A helical minibinder for an archaeal TIGR04076 family protein

A binder that covers a mixed protein surface has to solve two chemical problems at once. It must fit nonpolar side chains against exposed aromatic and aliphatic groups, and it must offer partners to the charged and polar groups that it shields from water. The site considered here, on a TIGR04076 family protein from a Candidatus Bathyarchaeota archaeon, poses both: phenylalanines, valines and proline lie among acidic and basic residues and loops with accessible backbone.

The target sequence is: MPEALSAYSSMQRIFYSKAVKEQRLKEFEGMVDLKSCKLVGKVVKVQGECVAGHYVGEEFDFTLFSEDRDKIHRTPQVCGFLYNVLFPYVVTLQFGGSFPWEKDKNKFTAGCPDNYKVIVEIRRVEE

The starting binder, 70 residues forming two helices joined by a loop, is: SRRELLEEAFEIYEELQELARRLMELNRRIRRRGASGATDEEIEEEDRITRAMERAIRELWRLIKRIRRQ

Structure prediction before any mutation:
Amino acid sequence: MPEALSAYSSMQRIFYSKAVKEQRLKEFEGMVDLKSCKLVGKVVKVQGECVAGHYVGEEFDFTLFSEDRDKIHRTPQVCGFLYNVLFPYVVTLQFGGSFPWEKDKNKFTAGCPDNYKVIVEIRRVEE
Amino acid sequence: SRRELLEEAFEIYEELQELARRLMELNRRIRRRGASGATDEEIEEEDRITRAMERAIRELWRLIKRIRRQ
């Protein structure tokens, strides 16, 4: 049973992977050809005590890559839980994506996992 | 070739997307209990996923720069 199920899954992945891969590869190539952007995070609201000490107006550099930067610089001042919540969306923005619930296609707003005590806005900005 | 570099970068991008999906699922679980309710195992898993994503992004960017220069 496990061996037969495994073989079936492998064949299905090969079929769907090829078709999905070609469509996604075309989309990915479009993203690769887009000019890189900078990502700026800004604390827009603090509602309650933030143990990490974040404050309204505080800015963070979330740029993951640019023409003159080869490595991610983790900002030590960002709360670890906040960073981990934001990171998947930072990646989406860096590759030119947007979020259907955001009116501004260049931004994403999220709250920290500690009951939304800190609200951060992340925006693409052109350099 | 440009196509070969593109396929290599795409494979890393696909891995990055899967890691992002896993991190978002884990973040949702932690949020339901509040950050203070996160277990040591959940915190360690978050760190593992995030660091793997960072490594993938560094390699991906290296390839993207080469692709753009083709």

All structures and binding outcomes described here are computational estimates, and none has been measured. Each variant makes one change to the working design, the best so far, and is compared with it.

E46M concerns a glutamate on the binder's second helix that hydrogen bonds to target N84 and rests against it. Predicted binding is about the same, and the glutamate stays. Methionine gives up the hydrogen bond but lies against both N84 and F81 of the target, so added nonpolar contact may offset the lost polar one.

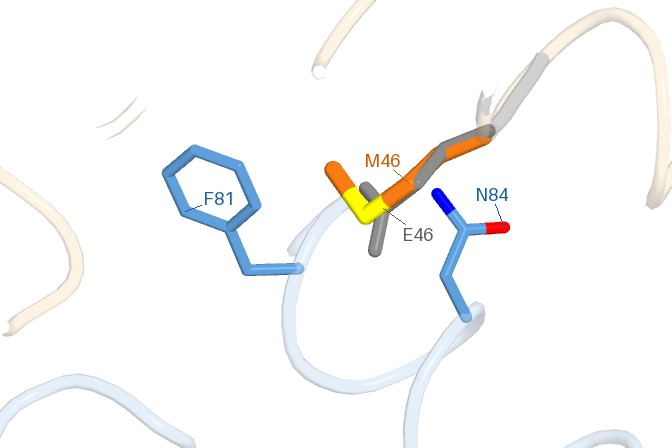
E46M beside target F81 and N84, with the old side chain in gray, the new one in orange and target residues in blue. Dashes in these pictures mark polar contacts in a single prediction; some don't hold up in repeat predictions, and the text doesn't count them.

Farther along that helix, K65H replaces a lysine that forms a salt bridge with target D70. The variant is predicted to bind worse and is set aside. Histidine makes no lasting contact with the target, probably because it is too short and too seldom charged to take over the ion pair.

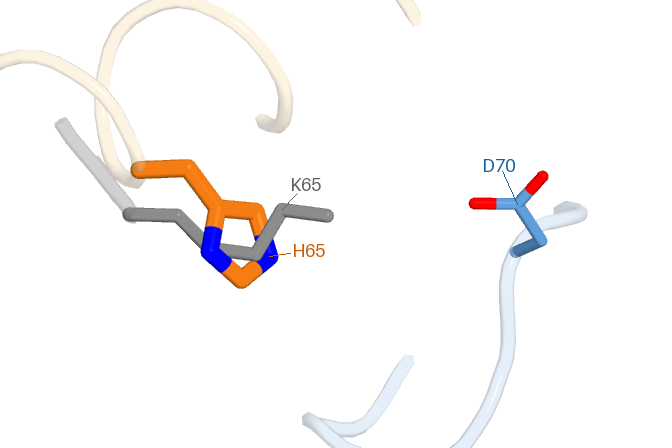
K65H with target D70.

A20Y puts an aromatic ring on the first helix, where alanine only grazes target P88. The modelled interface deteriorates, so alanine remains. Tyrosine does pack against P88, but binder Y13 loses target F95 and binder A35 loses target F81 and D114. The large, rigid ring may be accommodated at the expense of the fit elsewhere.

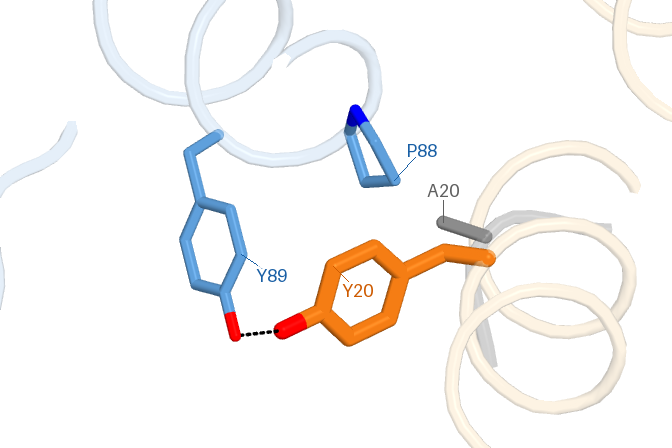
A20Y with target P88 and Y89.

R69I changes an arginine near the binder's C-terminus that has no steady partner on the target. The prediction is essentially unchanged, and the change is not adopted. Isoleucine finds no partner either, which suggests that this position contributes little to recognition.

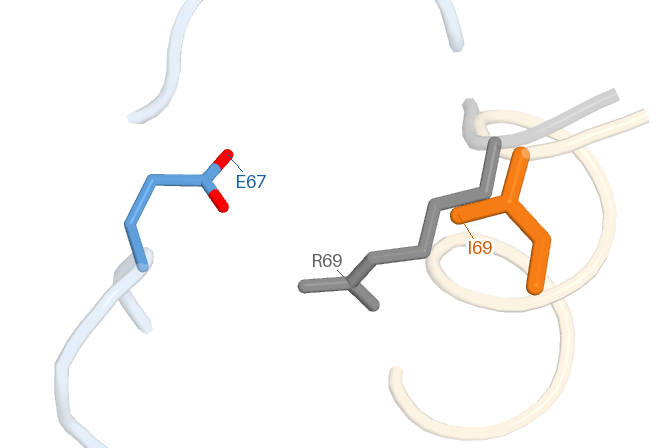
R69I with target E67.

Near the other terminus, L6K replaces a leucine that lies against target L25, F28 and E29. The variant performs about equally in silico, and leucine is retained. Lysine only brushes F28, and the salt bridges from binder R2 and R3 disappear, while binder I57 and W61 pick up contacts. These gains may compensate, or this end of the helix may simply matter little.

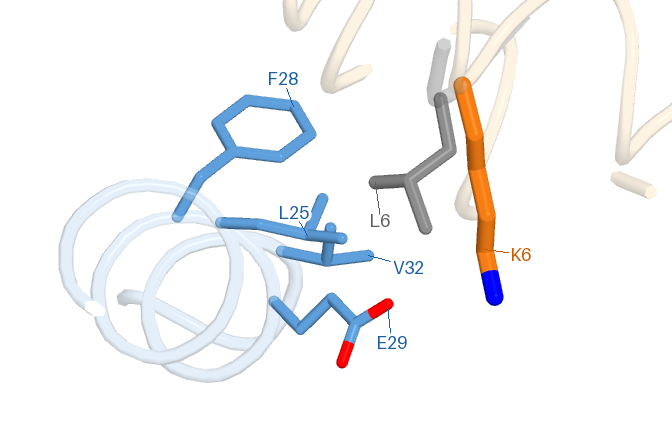
L6K with target L25, F28, E29 and V32.

M24F exchanges a first-helix methionine that packs against target P88 and Y89. The result is a predicted loss, and methionine stays. Phenylalanine keeps only Y89, and binder A35, A38 and I43 all leave target F81. A broad ring seems to fit this spot less well, perhaps displacing the loop end of the binder.

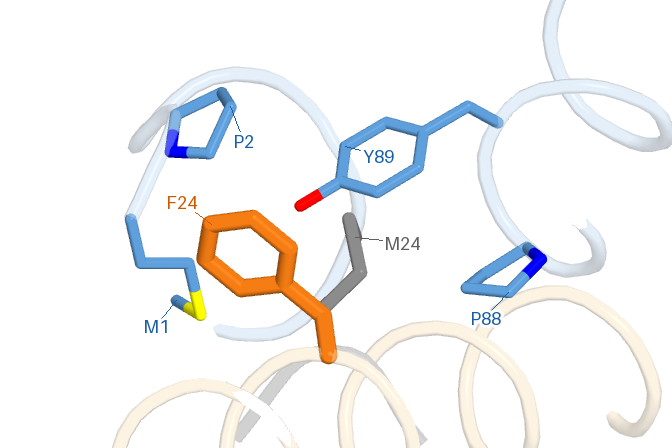
M24F with target P88 and Y89, along with M1 and P2.

Y13I alters a first-helix tyrosine that touches target F28, M31 and F95. The variant is predicted to bind far worse and is dropped. No reliable bound arrangement emerges, so its contacts cannot be described. A plausible inference is that the tyrosine ring spans this nonpolar cluster in a way that a shorter, branched side chain cannot.

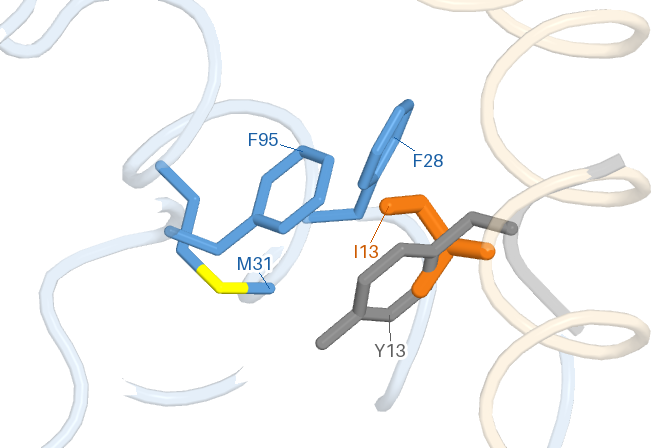
Y13I laid onto the working design's pose, with target F28, M31 and F95.

The second helix meets the same cluster through a leucine that packs on target F28 and F95, and L60K replaces it. A large predicted loss follows, and leucine is kept. Lysine still touches both rings, but doing so probably draws its charged tip out of water with no acidic partner. Keeping the same neighbors does not mean keeping a favorable interaction.

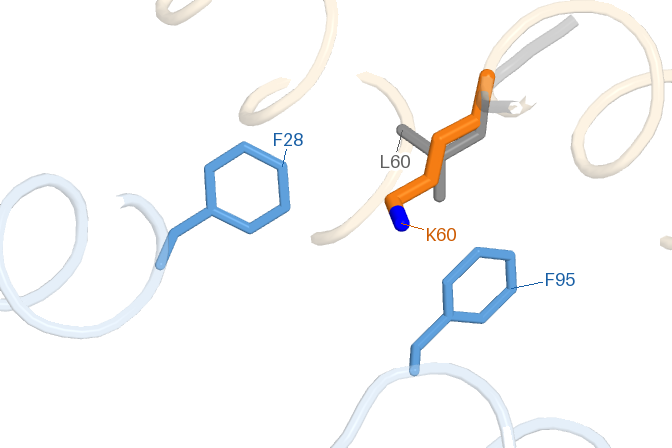
L60K with target F28 and F95.

M53P replaces a methionine in the middle of the second helix that rests on target F87. This variant underperforms in silico and is discarded. Proline still touches F87, but the binder shifts on the target, and binder N27 loses its hydrogen bond to the backbone of target N84. Proline lacks the amide hydrogen that a helix needs, so distortion of the helix is a likely cause.

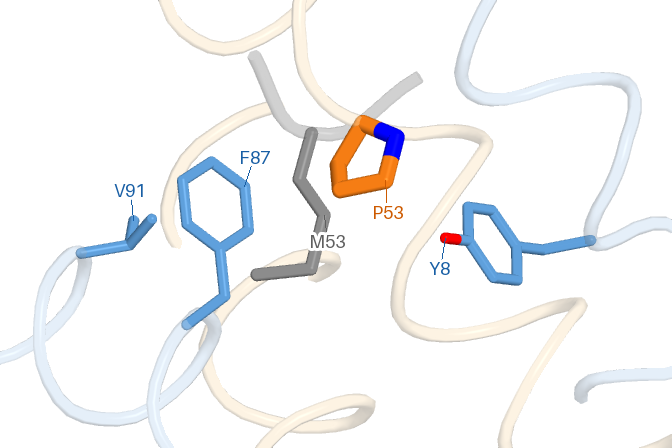
M53P with target Y8, F87 and V91.

A9Q lengthens a first-helix alanine that sits against target F28. The modelled interface deteriorates sharply, and the alanine is preserved. Glutamine also contacts F28, while binder R2 loses its salt bridges to target E29 and D33. The likely difficulty is that a longer, polar side chain crowds a close nonpolar contact suited to a methyl group.

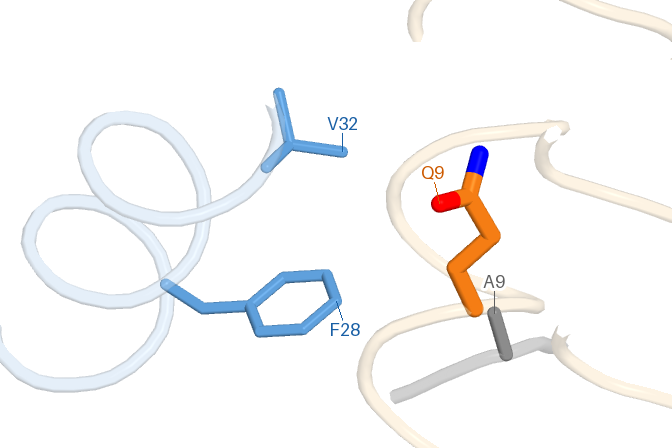
A9Q with target F28 and V32.

L23K changes a first-helix leucine that packs against target P88. There is no clear predicted gain or loss, and the working design stands. Lysine runs along target N84, F87 and P88 and hydrogen bonds to N84, while binder N27 loses its bond to that residue's backbone. The flexible chain appears to supply packing while its tip finds a polar partner, trading one hydrogen bond for another.

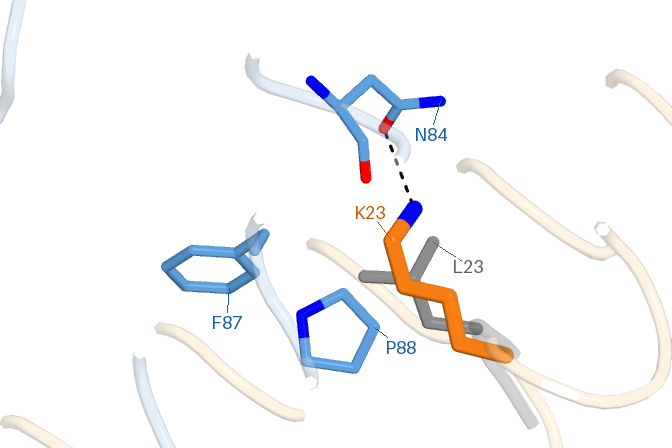
L23K with target N84, F87 and P88.

R31M replaces an arginine late in the first helix that hydrogen bonds to target Y116 and to the backbone of target G111 and C112, and also packs on P113 and Y116. Predicted binding weakens, so arginine remains. Methionine preserves the packing but none of the hydrogen bonds, suggesting that the guanidinium group provides much of this residue's value.

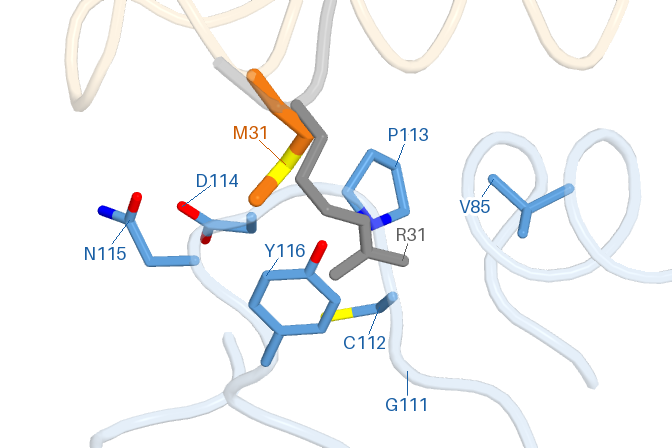
R31M with target V85 and the stretch from G111 to Y116.

L23W returns to the binder leucine that touches target P88. The variant is predicted to bind worse and is not kept. Tryptophan covers target N84, V85 and P88, but binder N27 loses both its hydrogen bond to the N84 backbone and its packing on V85. Lysine also cost that bond, yet supplied another; the bulky indole seems to displace its neighbor without such repayment.

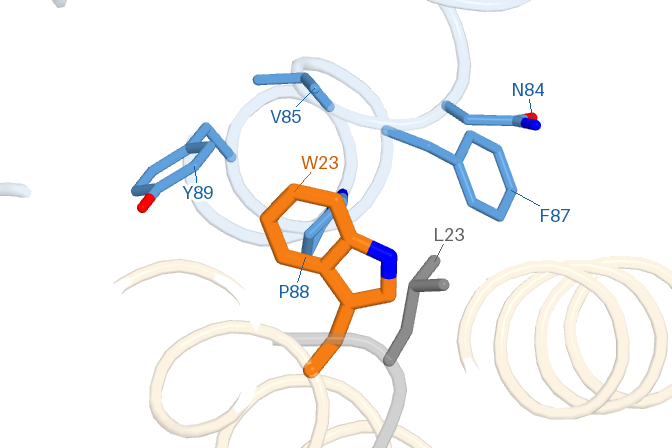
L23W with target N84, V85, F87, P88 and Y89.

E14K reverses the charge of a first-helix glutamate that pairs with target R24. It brings a predicted loss, and glutamate is retained. The lysine has no stable contact with the target, as expected if an attraction to the arginine has given way to repulsion.

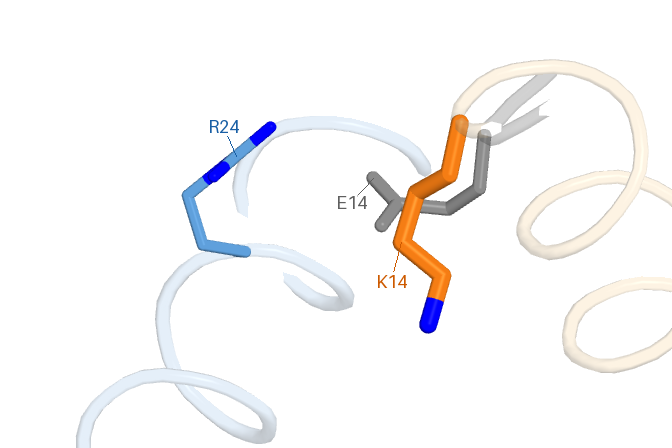
E14K with target R24.

A20I revisits the binder alanine that lightly touches target P88. The variant outperforms the working design in silico and takes its place. Isoleucine packs on both P88 and V91 of the target, and binder L23 now reaches target F87, although binder T50 loses its contact with target Y83 and its hydrogen bond to N84. Taken with the tyrosine result, this suggests a space that alanine underfills and that suits a compact aliphatic group better than a large ring.

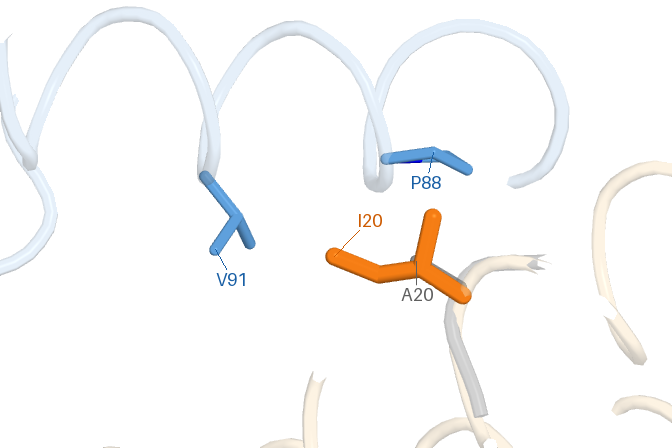
A20I with target P88 and V91.

A35D, made on this new background, changes an alanine in the binder's loop that now rests against target P113 and D114. The modelled interface deteriorates, and the change is left behind. Aspartate makes no persistent contact with the target. Repulsion from D114 and the cost of removing water from a carboxylate may both keep it away.

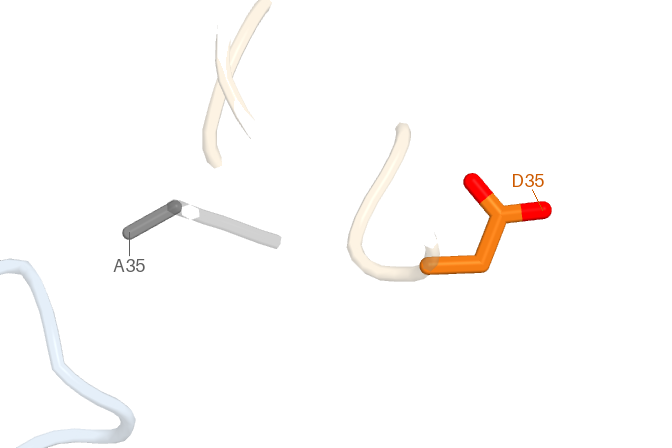
A35D, with the earlier binder laid onto the new pose and no target residue close enough to be drawn.

E54W replaces a second-helix glutamate that touches target I72 and forms a salt bridge with target R74. The outcome is a predicted gain, and this variant becomes the working design. Tryptophan packs against target L64, I72, R74, Y83 and F87, and binder W61 also gains contact with I72. Filling this largely nonpolar recess apparently outweighs both the lost salt bridge and the new proximity of binder R58 to the like charge of target R74.

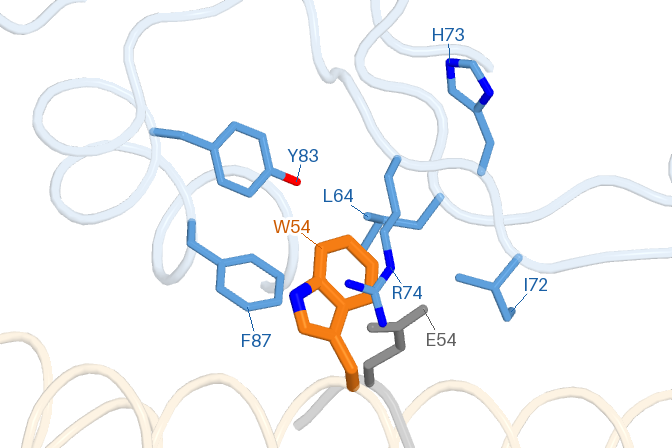
E54W with target L64, I72, H73, R74, Y83 and F87.

M24I returns to the binder methionine lying on target P88 and Y89. Predicted binding holds level, and methionine stays. Isoleucine keeps both contacts, where phenylalanine kept only one, so the position seems to accept aliphatic side chains of similar size.

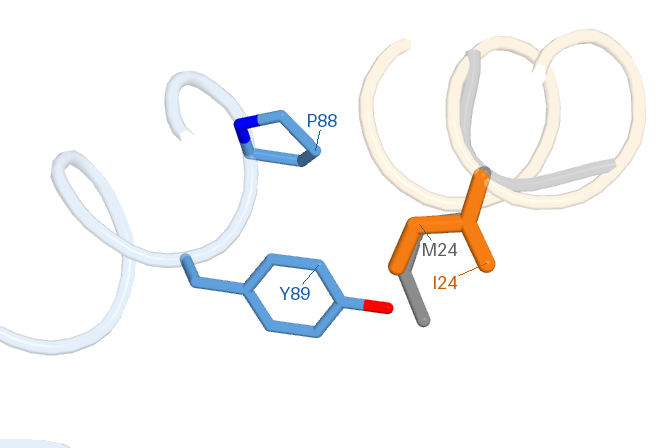
M24I with target P88 and Y89.

The best design overall carries A20I/E54W. It is predicted to bind far better than the starting binder, and its interface is modelled with confidence.

Its sequence is: SRRELLEEAFEIYEELQELIRRLMELNRRIRRRGASGATDEEIEEEDRITRAMWRAIRELWRLIKRIRRQ

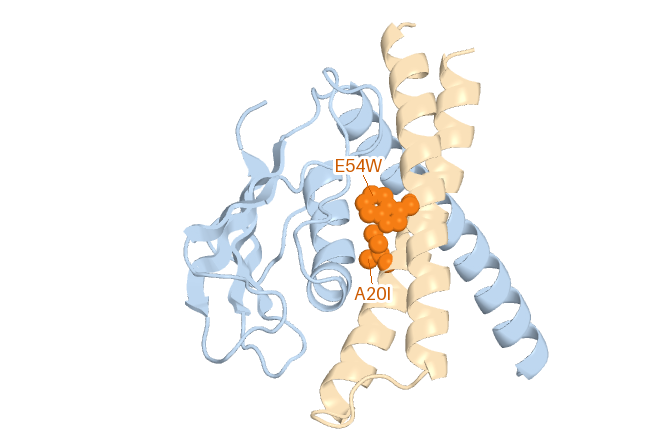
The final complex, with the target in pale blue, the binder in pale orange and the side chains that differ from the start as orange spheres.

The predictions favor a binder that matches each nonpolar patch of this target with a side chain of suitable size. Around target F28 and F95, they favor a small residue at binder position 9, an aromatic ring at 13 and leucine at 60; the changes tried at these positions bring the largest predicted losses. Along target P88, Y89 and V91, medium aliphatic side chains suit binder positions 20, 23 and 24, with lysine also tolerated at 23, whereas aromatic rings underperform at all three. The recess formed by target L64, I72, R74, Y83 and F87 does favor a large ring, tryptophan at binder position 54, even at the price of a salt bridge.

Among the polar contacts, the predictions favor keeping binder R31 for its hydrogen bonds to the target's G111 to Y116 segment, binder E14 opposite target R24, and binder K65, which pairs with target D70 in the starting model. Binder positions 6, 46 and 69 tolerate the changes tried. The features to avoid are polar or charged groups pressed into the target's F28 cluster, like charges at binder positions 14 and 35 facing target R24 and D114, and proline within the contacting part of a helix.